# Changing a nanobody on the helical face of a DUF1987 protein

The surface this nanobody covered was built mostly from helices. It held a hydrophobic patch of valine, methionine, leucine and phenylalanine, flanked by acidic side chains and some arginine. The target was a DUF1987 domain-containing protein from Betaproteobacteria, and the sequence used may represent just one domain of it.

Target sequence: MNELNIIATNSTPMIRTDSTSGTLQLAGDSYPEHAFEFFAPLMAWVKQHLAQGDAPLRLELALLYLNTSSVRILMDILDQAEEAFQAGRDVSLTWRYDSDNERVAELAEEFREDCTFPFTIEACETR

Starting nanobody, 125 residues: QVQLQESGGGLVQAGGSLRLSCAASGRISRIKTIGWFRQAPGKEREFVAAIDFRGNSTKYVDSVKGRFTISRDNSKNTVYLEMNSLKPEDTAVYYCGAKVLSHDDPDDEDNYFYWGQGTQVTVSS

Here is the predicted structure of the unmutated complex.
């Protein structure tokens, strides 16, 4: 399984994967000009990880701003995660946000509303 | 997944009325807003009206205020657009769309994730 290690830019998130532990990390802002092309490797990783084996899926998010096209990608990933969870896969998500930025928590709560797997929204102090 | 199906379009004389329906199925709990948009030949798709599911608040484009009413049935599966005092300028394909986030502006079509196939409304003079 090819792992991802994509460095964040001002407009695109950091992406790291580990298929052994089932960990997928996303952090930063996301407003790529061509979201499908940018996220294509991540979409492929998620699809392959969920199609093979029994390893869990652990989503670790520290996303800040998401443009609409990035929201579409995240919703698709969460739909796949929910389907896998309903089929018995071990799925969990932790969304960490800066306690000074409650808008991120509100965004994360809207995504949580459609998920039944464990979905934790956690405030963090940056200092 | 959310599926949207429009109905109620047709041919009507100016001054007449039509009622469009947008029936939602699938994961309907995901829907935060239903909006109606329309596209006339050779023009860009434009916002018409939206209804927010949390408070039933509504928004209309200025050109339809007082003539169009958006509403939602008690089952919360169907949204209606009642169109009165129709004008030839209202001729278009009407699309319903669904937003899944509450924070985004309801009059921006880029904020809508799910779309129906559209229904034709033709207003003859």
């Amino acid at each position: 399984m090819n792992e991802l290690n994509i460095i964040a830019t001002n407009s695109t998130p950091m992406i790291r994967t580990d298929s052994t532990s089932g960990t997928l990390q996303l952090a930063g802002d996301s407003y790529p000009e061509h979201a499908f092309e940018f996220f294509a490797p991540l979409m492929a990783w998620v699809k392959q990880h969920l199609a093979q084996g029994d390893a869990p899926l652990r989503l670790e998010l520290a996303l800040l701003y998401l443009n609409t096209s990035s929201v579409r990608i995240l919703m698709d990933i969460l739909d796949q995660a929910e389907e896998a969870f309903q089929a018995g896969r071990d799925v969990s998500l932790t969304w960490r946000y800066d306690s000074d930025n409650e808008r991120v928590a509100e965004l994360a709560e809207e995504f949580r509303e459609d998920c039944t797997f464990p979905f934790t929204i956690e405030a963090c102090e940056t200092r | 997944q959310v599926q949207l199906q429009e109905s109620g379009g047709g041919l009507v004389q100016a001054g007449g009325s039509l009622r469009l329906s947008c029936a939602a199925s699938g994961r309907i709990s995901r829907i935060k807003t239903i909006g109606w948009f329309r596209q006339a030949p050779g023009k860009e798709r434009e916002f018409v009206a939206a209804i927010d599911f949390r408070g039933n608040s509504t928004k209309y484009v200025d050109s339809v205020k007082g003539r169009f009413t958006i509403s939602r049935d008690n089952s919360k599966n169907t949204v209606y657009l009642e169109m009165n005092s129709l004008k030839p300028e209202d001729t278009a394909v009407y699309y319903c769309g669904a937003k899944v986030l509450s924070h985004d502006d309801p009059d921006d079509e880029d904020n809508y994730f799910y779309w129906g196939q559209g229904t034709q409304v033709t207003v003859s003079s």

All structures and outcomes here came from computer models, and none was checked in the lab. Positions are numbered sequentially along each chain, not by an antibody scheme.

At the start, the binder's CDR1 loop made salt bridges through R27, R30 and K32 to the target's D79, E113 and D114. Its CDR3 loop lay over target residues V71, M75 and L107 and hydrogen bonded to T68, R72 and E110. A script chose the changes and applied each set to the best design so far, called the template.

## R30Q, S102P and H103S

This design scored below the starting nanobody, which remained the template. The binder's R30 had rested on target M75 and paired with D79 and D114, while its S102 and H103 had hydrogen bonded to target E110. Afterwards, the model could not place the binder reliably. Glutamine lacks arginine's charge and proline has no backbone NH to donate, so either loop may have lost its hold.

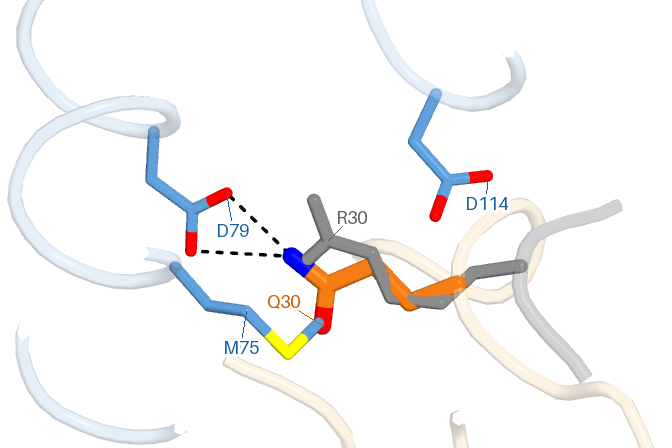
R30Q beside target M75, D79 and D114, with the old side chain in gray, the new one in orange and target residues in blue. Only one of the repeated predictions is pictured each time, with dashes for its possible hydrogen bonds; the text follows the consensus of the predictions, so the two can differ.

## S102R, H103I and D104F

The predicted effect was positive, and this design became the template. In CDR3, R102 kept the backbone hydrogen bond to target E110, leaned against that residue and added a salt bridge to E113. The binder's I103 packed against target R103 and E106 and bonded to E110 through its backbone. Where D104 had made no lasting contact, F104 reached target V71.

Adding a positive charge and removing a negative one plausibly suited this acidic surface, as did covering a valine with a ring. No single change could be credited.

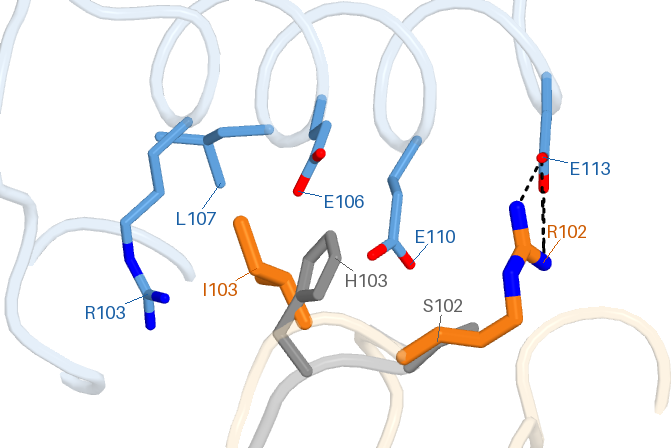
H103I and S102R with target R103, E106, L107, E110 and E113.

## I103P and F104Y

The score was essentially level, and the template was kept. Proline at binder position 103 touched target E110 but gave up the backbone hydrogen bond to it. Y104 still covered target V71, reached T68 and hydrogen bonded to the backbone of L66, while the binder's R102 gained a salt bridge to E110. Gains and losses may have cancelled.

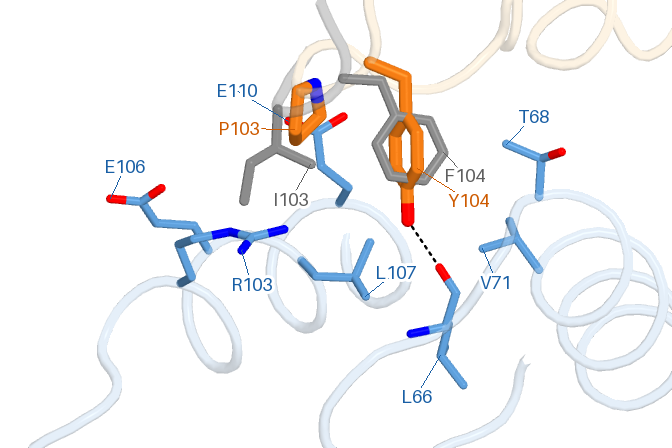
F104Y and I103P among target L66, T68, V71, R103, E106, L107 and E110.

## R27K, D110S and Y112F

This combination was a poorer predicted binder and was dropped. In CDR1, K27 preserved the salt bridge to target D79, and K32 gained one to D114. Binder residue 112 only grazed target R72 with either ring. The clearest loss was at binder position 110, where the aspartate's backbone had bonded to target T68 and the serine hardly reached it, though this need not have been the cause.

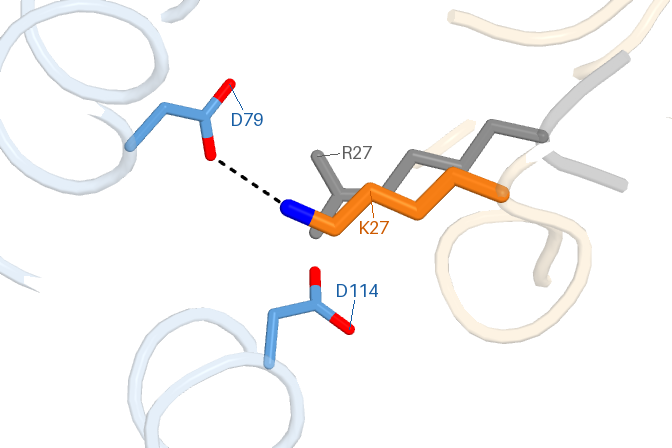
R27K near target D79 and D114.

## R27K and D107F

By the score, this pair was superior, and both changes were carried forward. K27 again paired with target D79, and the binder's K32 and R54 gained salt bridges to target D114 and E113, respectively. Binder residue 107 made no stable contact before or after, so any benefit from it was probably indirect, perhaps through loop shape or reduced negative charge.

The bond from binder D110 to target T68 disappeared here too, so losing it did not by itself rule out an improvement.

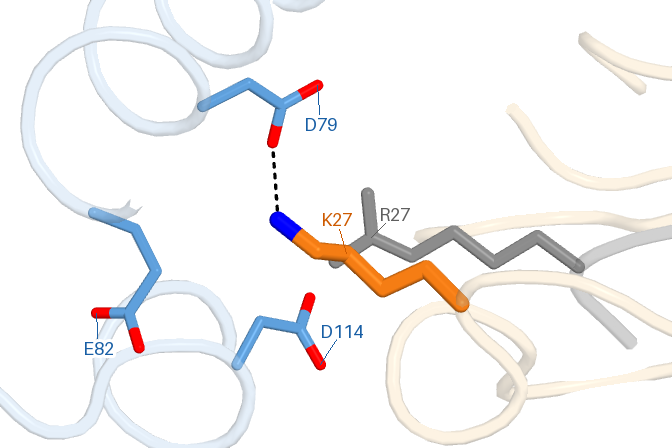
R27K with target D79, E82 and D114.

## R30K, L101F and F113Y

The predicted effect was negative, leaving the template in place. The binder's K30 kept the salt bridge to target D79 but no longer lay on M75. F101 extended leucine's contacts with target V71 and E110 to L107 and F111, and Y113 stayed on target V71, R72 and M75 but left T68.

The salt bridges from binder K27, K32 and R54 all vanished. The larger side chains may have shifted the binder at the expense of those charge pairs.

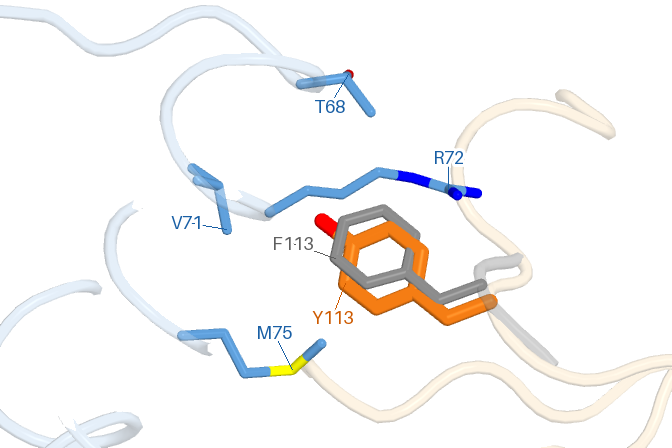
F113Y against target T68, V71, R72 and M75.

## S29R, R102M and Y112F

This design scored far below the template and was discarded. Binder residues S29 and Y112 had only brushed target D114 and R72, whereas R102 had engaged target E110 and E113. No dependable arrangement of the complex emerged after the changes. Methionine could not supply the salt bridge to E113, but a bulky arginine in CDR1 might equally have been responsible.

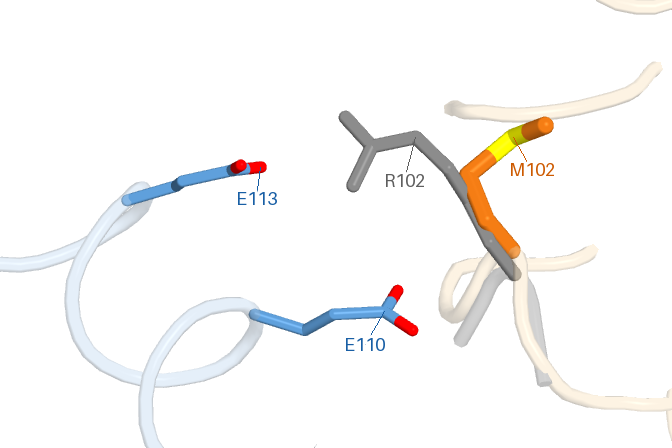
R102M next to target E110 and E113.

## R30L

On its own, this change gave a much poorer predicted binder and was not kept. The binder's R30 had laid its carbon chain on target M75 and paired its charged tip with D79. With leucine, the binder's position became uncertain. Leucine offers hydrophobic bulk but nothing for an aspartate, suggesting that the charge mattered here.

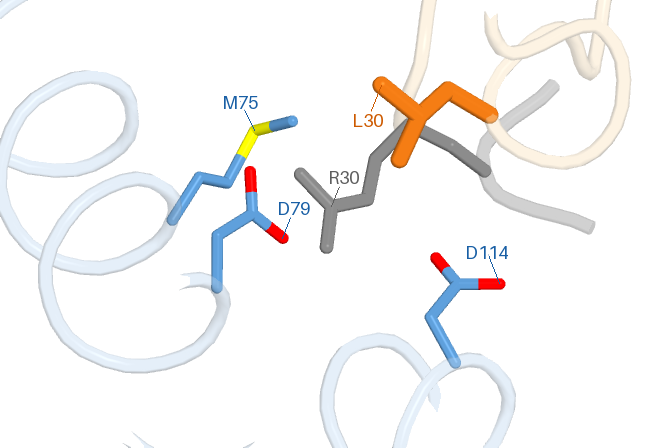
R30L alongside target M75, D79 and D114.

## R30H, Y112F and F113L

The predicted effect was strongly negative, so the template stood. Again the model failed to settle on a placement. The changes removed the arginine that served target M75 and D79, and the binder's F113 ring that covered target T68, V71, R72 and M75. Histidine is short and mostly uncharged, making R30H a likely contributor given the leucine result, although it was not isolated.

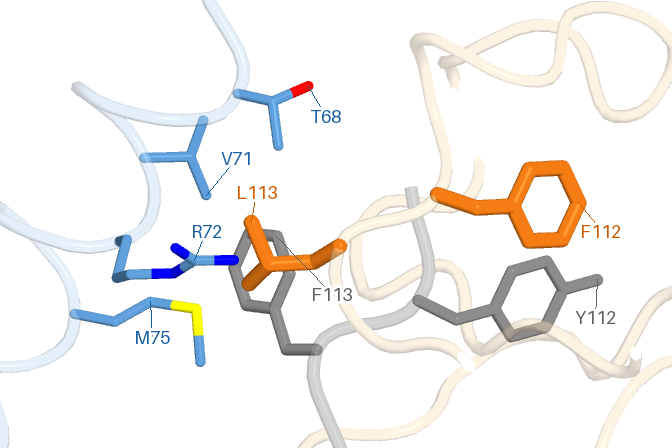
F113L and Y112F with target T68, V71, R72 and M75.

## R30K, I103V and F104L

These changes scored about the same as the template and were not adopted. K30 held target D79 but lost M75. The binder's V103 kept the backbone bond to target E110 and packed against E106, L107 and E110, while L104 fell away from target V71. Salt bridges from binder K27 and R54 were lost, as was V100's contact with target M75.

The contacts did not explain why so much loss cost so little. Still, lysine at position 30 had held the complex in a defined arrangement where designs with glutamine, leucine or histidine had not.

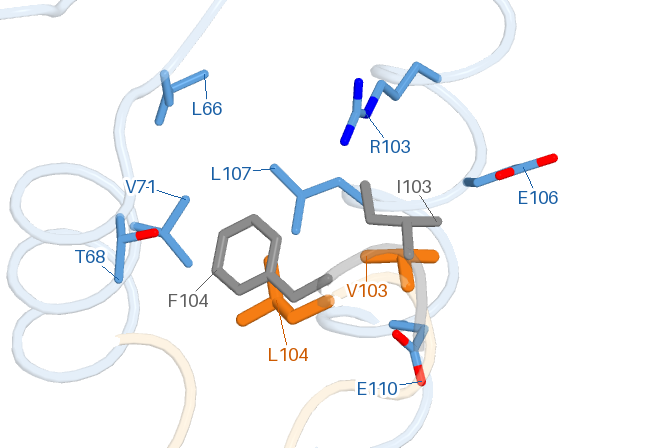
I103V and F104L near target L66, T68, V71, R103, E106, L107 and E110.

## F113A

This single change was far superior by the score and became the new template. The binder's F113 had spread across target T68, V71, R72 and M75. Alanine touched only R72, but also hydrogen bonded to it through the backbone. Binder Y114 settled against target R72, and D110 regained its backbone bond to T68, while the salt bridges from K32 and R54 were lost.

Removing the ring probably let this stretch of CDR3 sit better against the helix. The designs with tyrosine or leucine here were consistent with that reading, though both carried other changes.

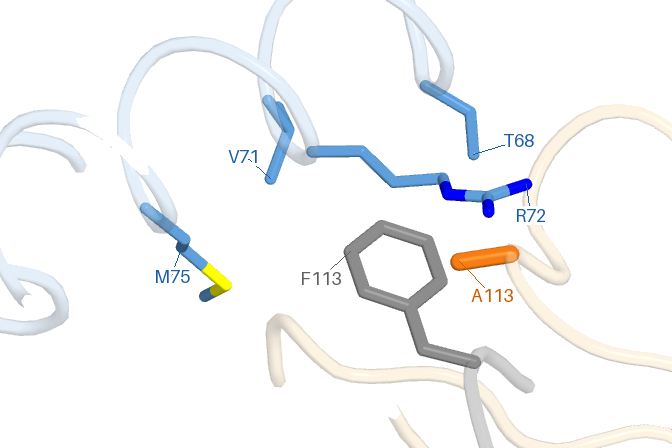
F113A facing target T68, V71, R72 and M75.

## R102Y

The predicted effect was neutral, and arginine stayed in the template. The binder's Y102 lost the salt bridge to target E113 but retained the backbone bond to E110 and packed against it. Binder K32 regained its pairing with target D114. A positive charge at position 102 therefore seemed dispensable, at least with a ring in its place.

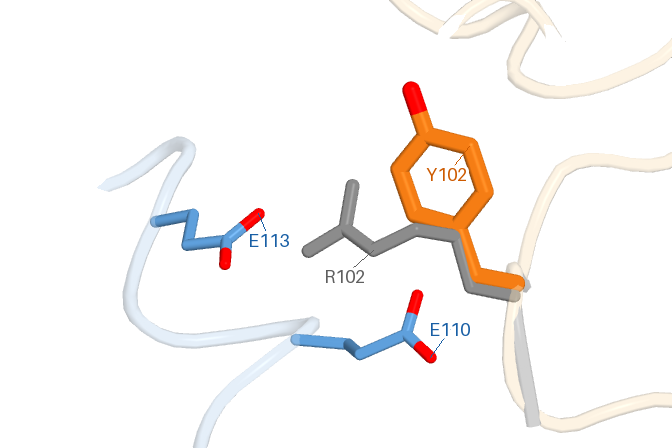
R102Y beside target E110 and E113.

## V100P and Y112W

This pair scored far below the template and was set aside. The binder's P100 touched target V71 as well as M75, and L101 now reached target F111. Residue 112 of the binder merely skimmed target T68 before and after. The contacts showed no obvious defect, though proline's rigid backbone or tryptophan's bulk may have strained CDR3.

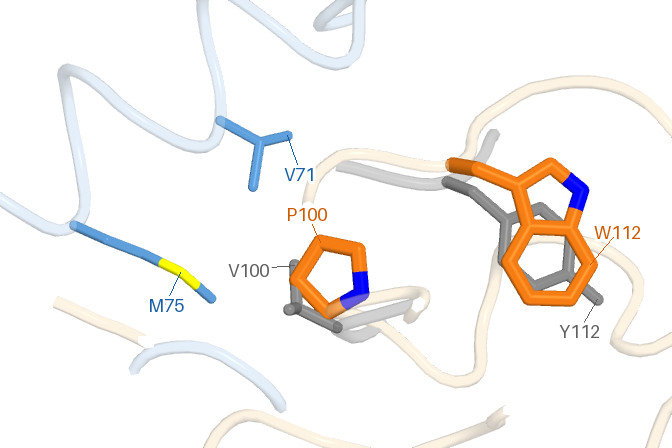
V100P and Y112W with target V71 and M75.

## R102K and N111Q

The result was inferior by the score, and neither change was kept. K102 reproduced arginine's bonds to target E110 and E113, and binder residue 111 stayed at the fringe of target T68. The binder's R30 gained a hydrogen bond to the backbone of target M75, but D110 lost its bond to T68. The longer glutamine next door may have disturbed that part of the loop.

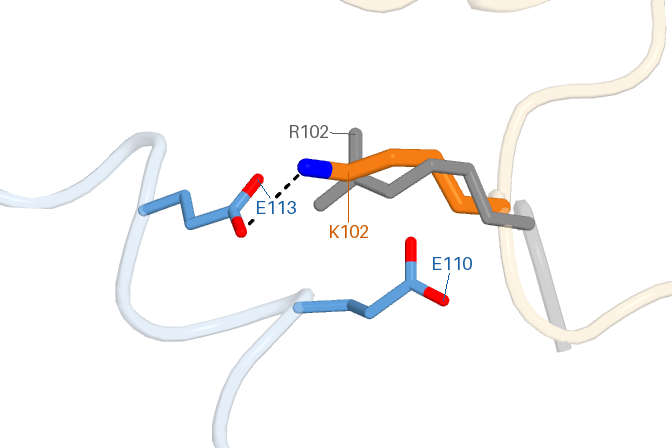
R102K near target E110 and E113.

## L101Q

The predicted effect of this lone change was large and negative, so leucine was retained. The binder's L101 had packed on target V71 and E110. Glutamine touched these plus L107 and F111, and binder R30 gained a salt bridge to target D114. Despite the added contacts, a polar amide now sat among hydrophobic side chains, where shedding its water was probably costly.

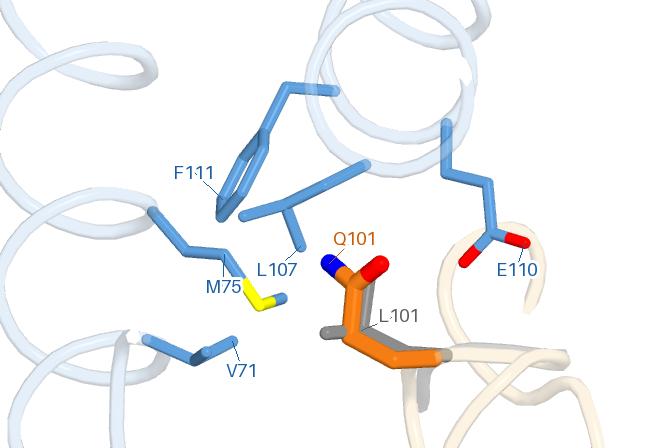
L101Q among target V71, M75, L107, E110 and F111.

## L101I, R102Y and Y114L

This design was a far poorer predicted binder, and the template was unchanged. The binder's I101 also extended to target L107 and F111. Y102 lost the salt bridge to target E113, which binder R54 picked up, and L114 largely withdrew from target R72.

Since R102Y alone had been neutral, suspicion fell on the other changes. Isoleucine's branching may have fitted poorly, or the tyrosine on R72 may have been missed.

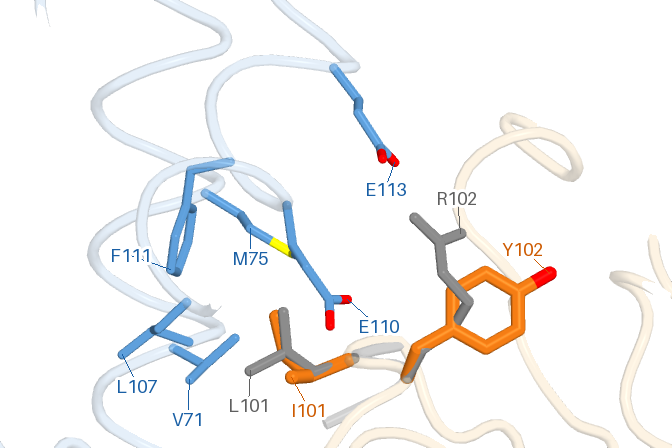
L101I and R102Y with target V71, M75, L107, E110, F111 and E113.

## The final design

The best design carried R27K, S102R, H103I, D104F, D107F and F113A. It scored far above the starting nanobody, and its predicted interface was moderately confident.

Final sequence: QVQLQESGGGLVQAGGSLRLSCAASGKISRIKTIGWFRQAPGKEREFVAAIDFRGNSTKYVDSVKGRFTISRDNSKNTVYLEMNSLKPEDTAVYYCGAKVLRIFDPFDEDNYAYWGQGTQVTVSS

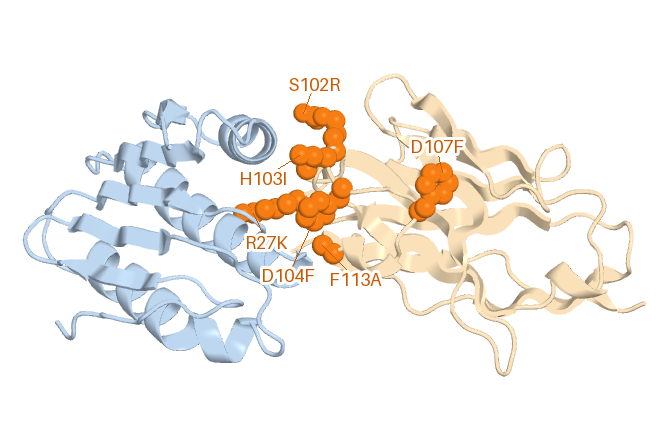
The whole final complex, with the target in pale blue, the binder in pale orange and side chains that differ from the start as orange spheres.

## What this target wants from a binder

The predictions favored positive charge in CDR1 facing target D79, supplied by binder K27 and R30. Position 30 appeared to need a long, positively charged side chain, with arginine also covering target M75.

Over the target's V71 and M75, they favored hydrophobic side chains: V100, L101 and, less critically, F104 on the binder. Every design with glutamine, phenylalanine or isoleucine at 101 scored lower, although only glutamine was tried alone. Target E110 was held by the backbone of binder residues 102 and 103, with arginine or tyrosine acceptable at 102 and isoleucine or valine at 103.

Beside target R72 and T68, the predictions favored a small residue at binder position 113, with Y114 on the arginine and the D110 backbone bonded to the threonine. They argued against an uncharged residue at 30, a polar one at 101 and a large ring at 113. They also cautioned against adding contacts for their own sake, since the designs that reached target F111 all scored lower, while trimming a phenylalanine to alanine gave the largest predicted gain.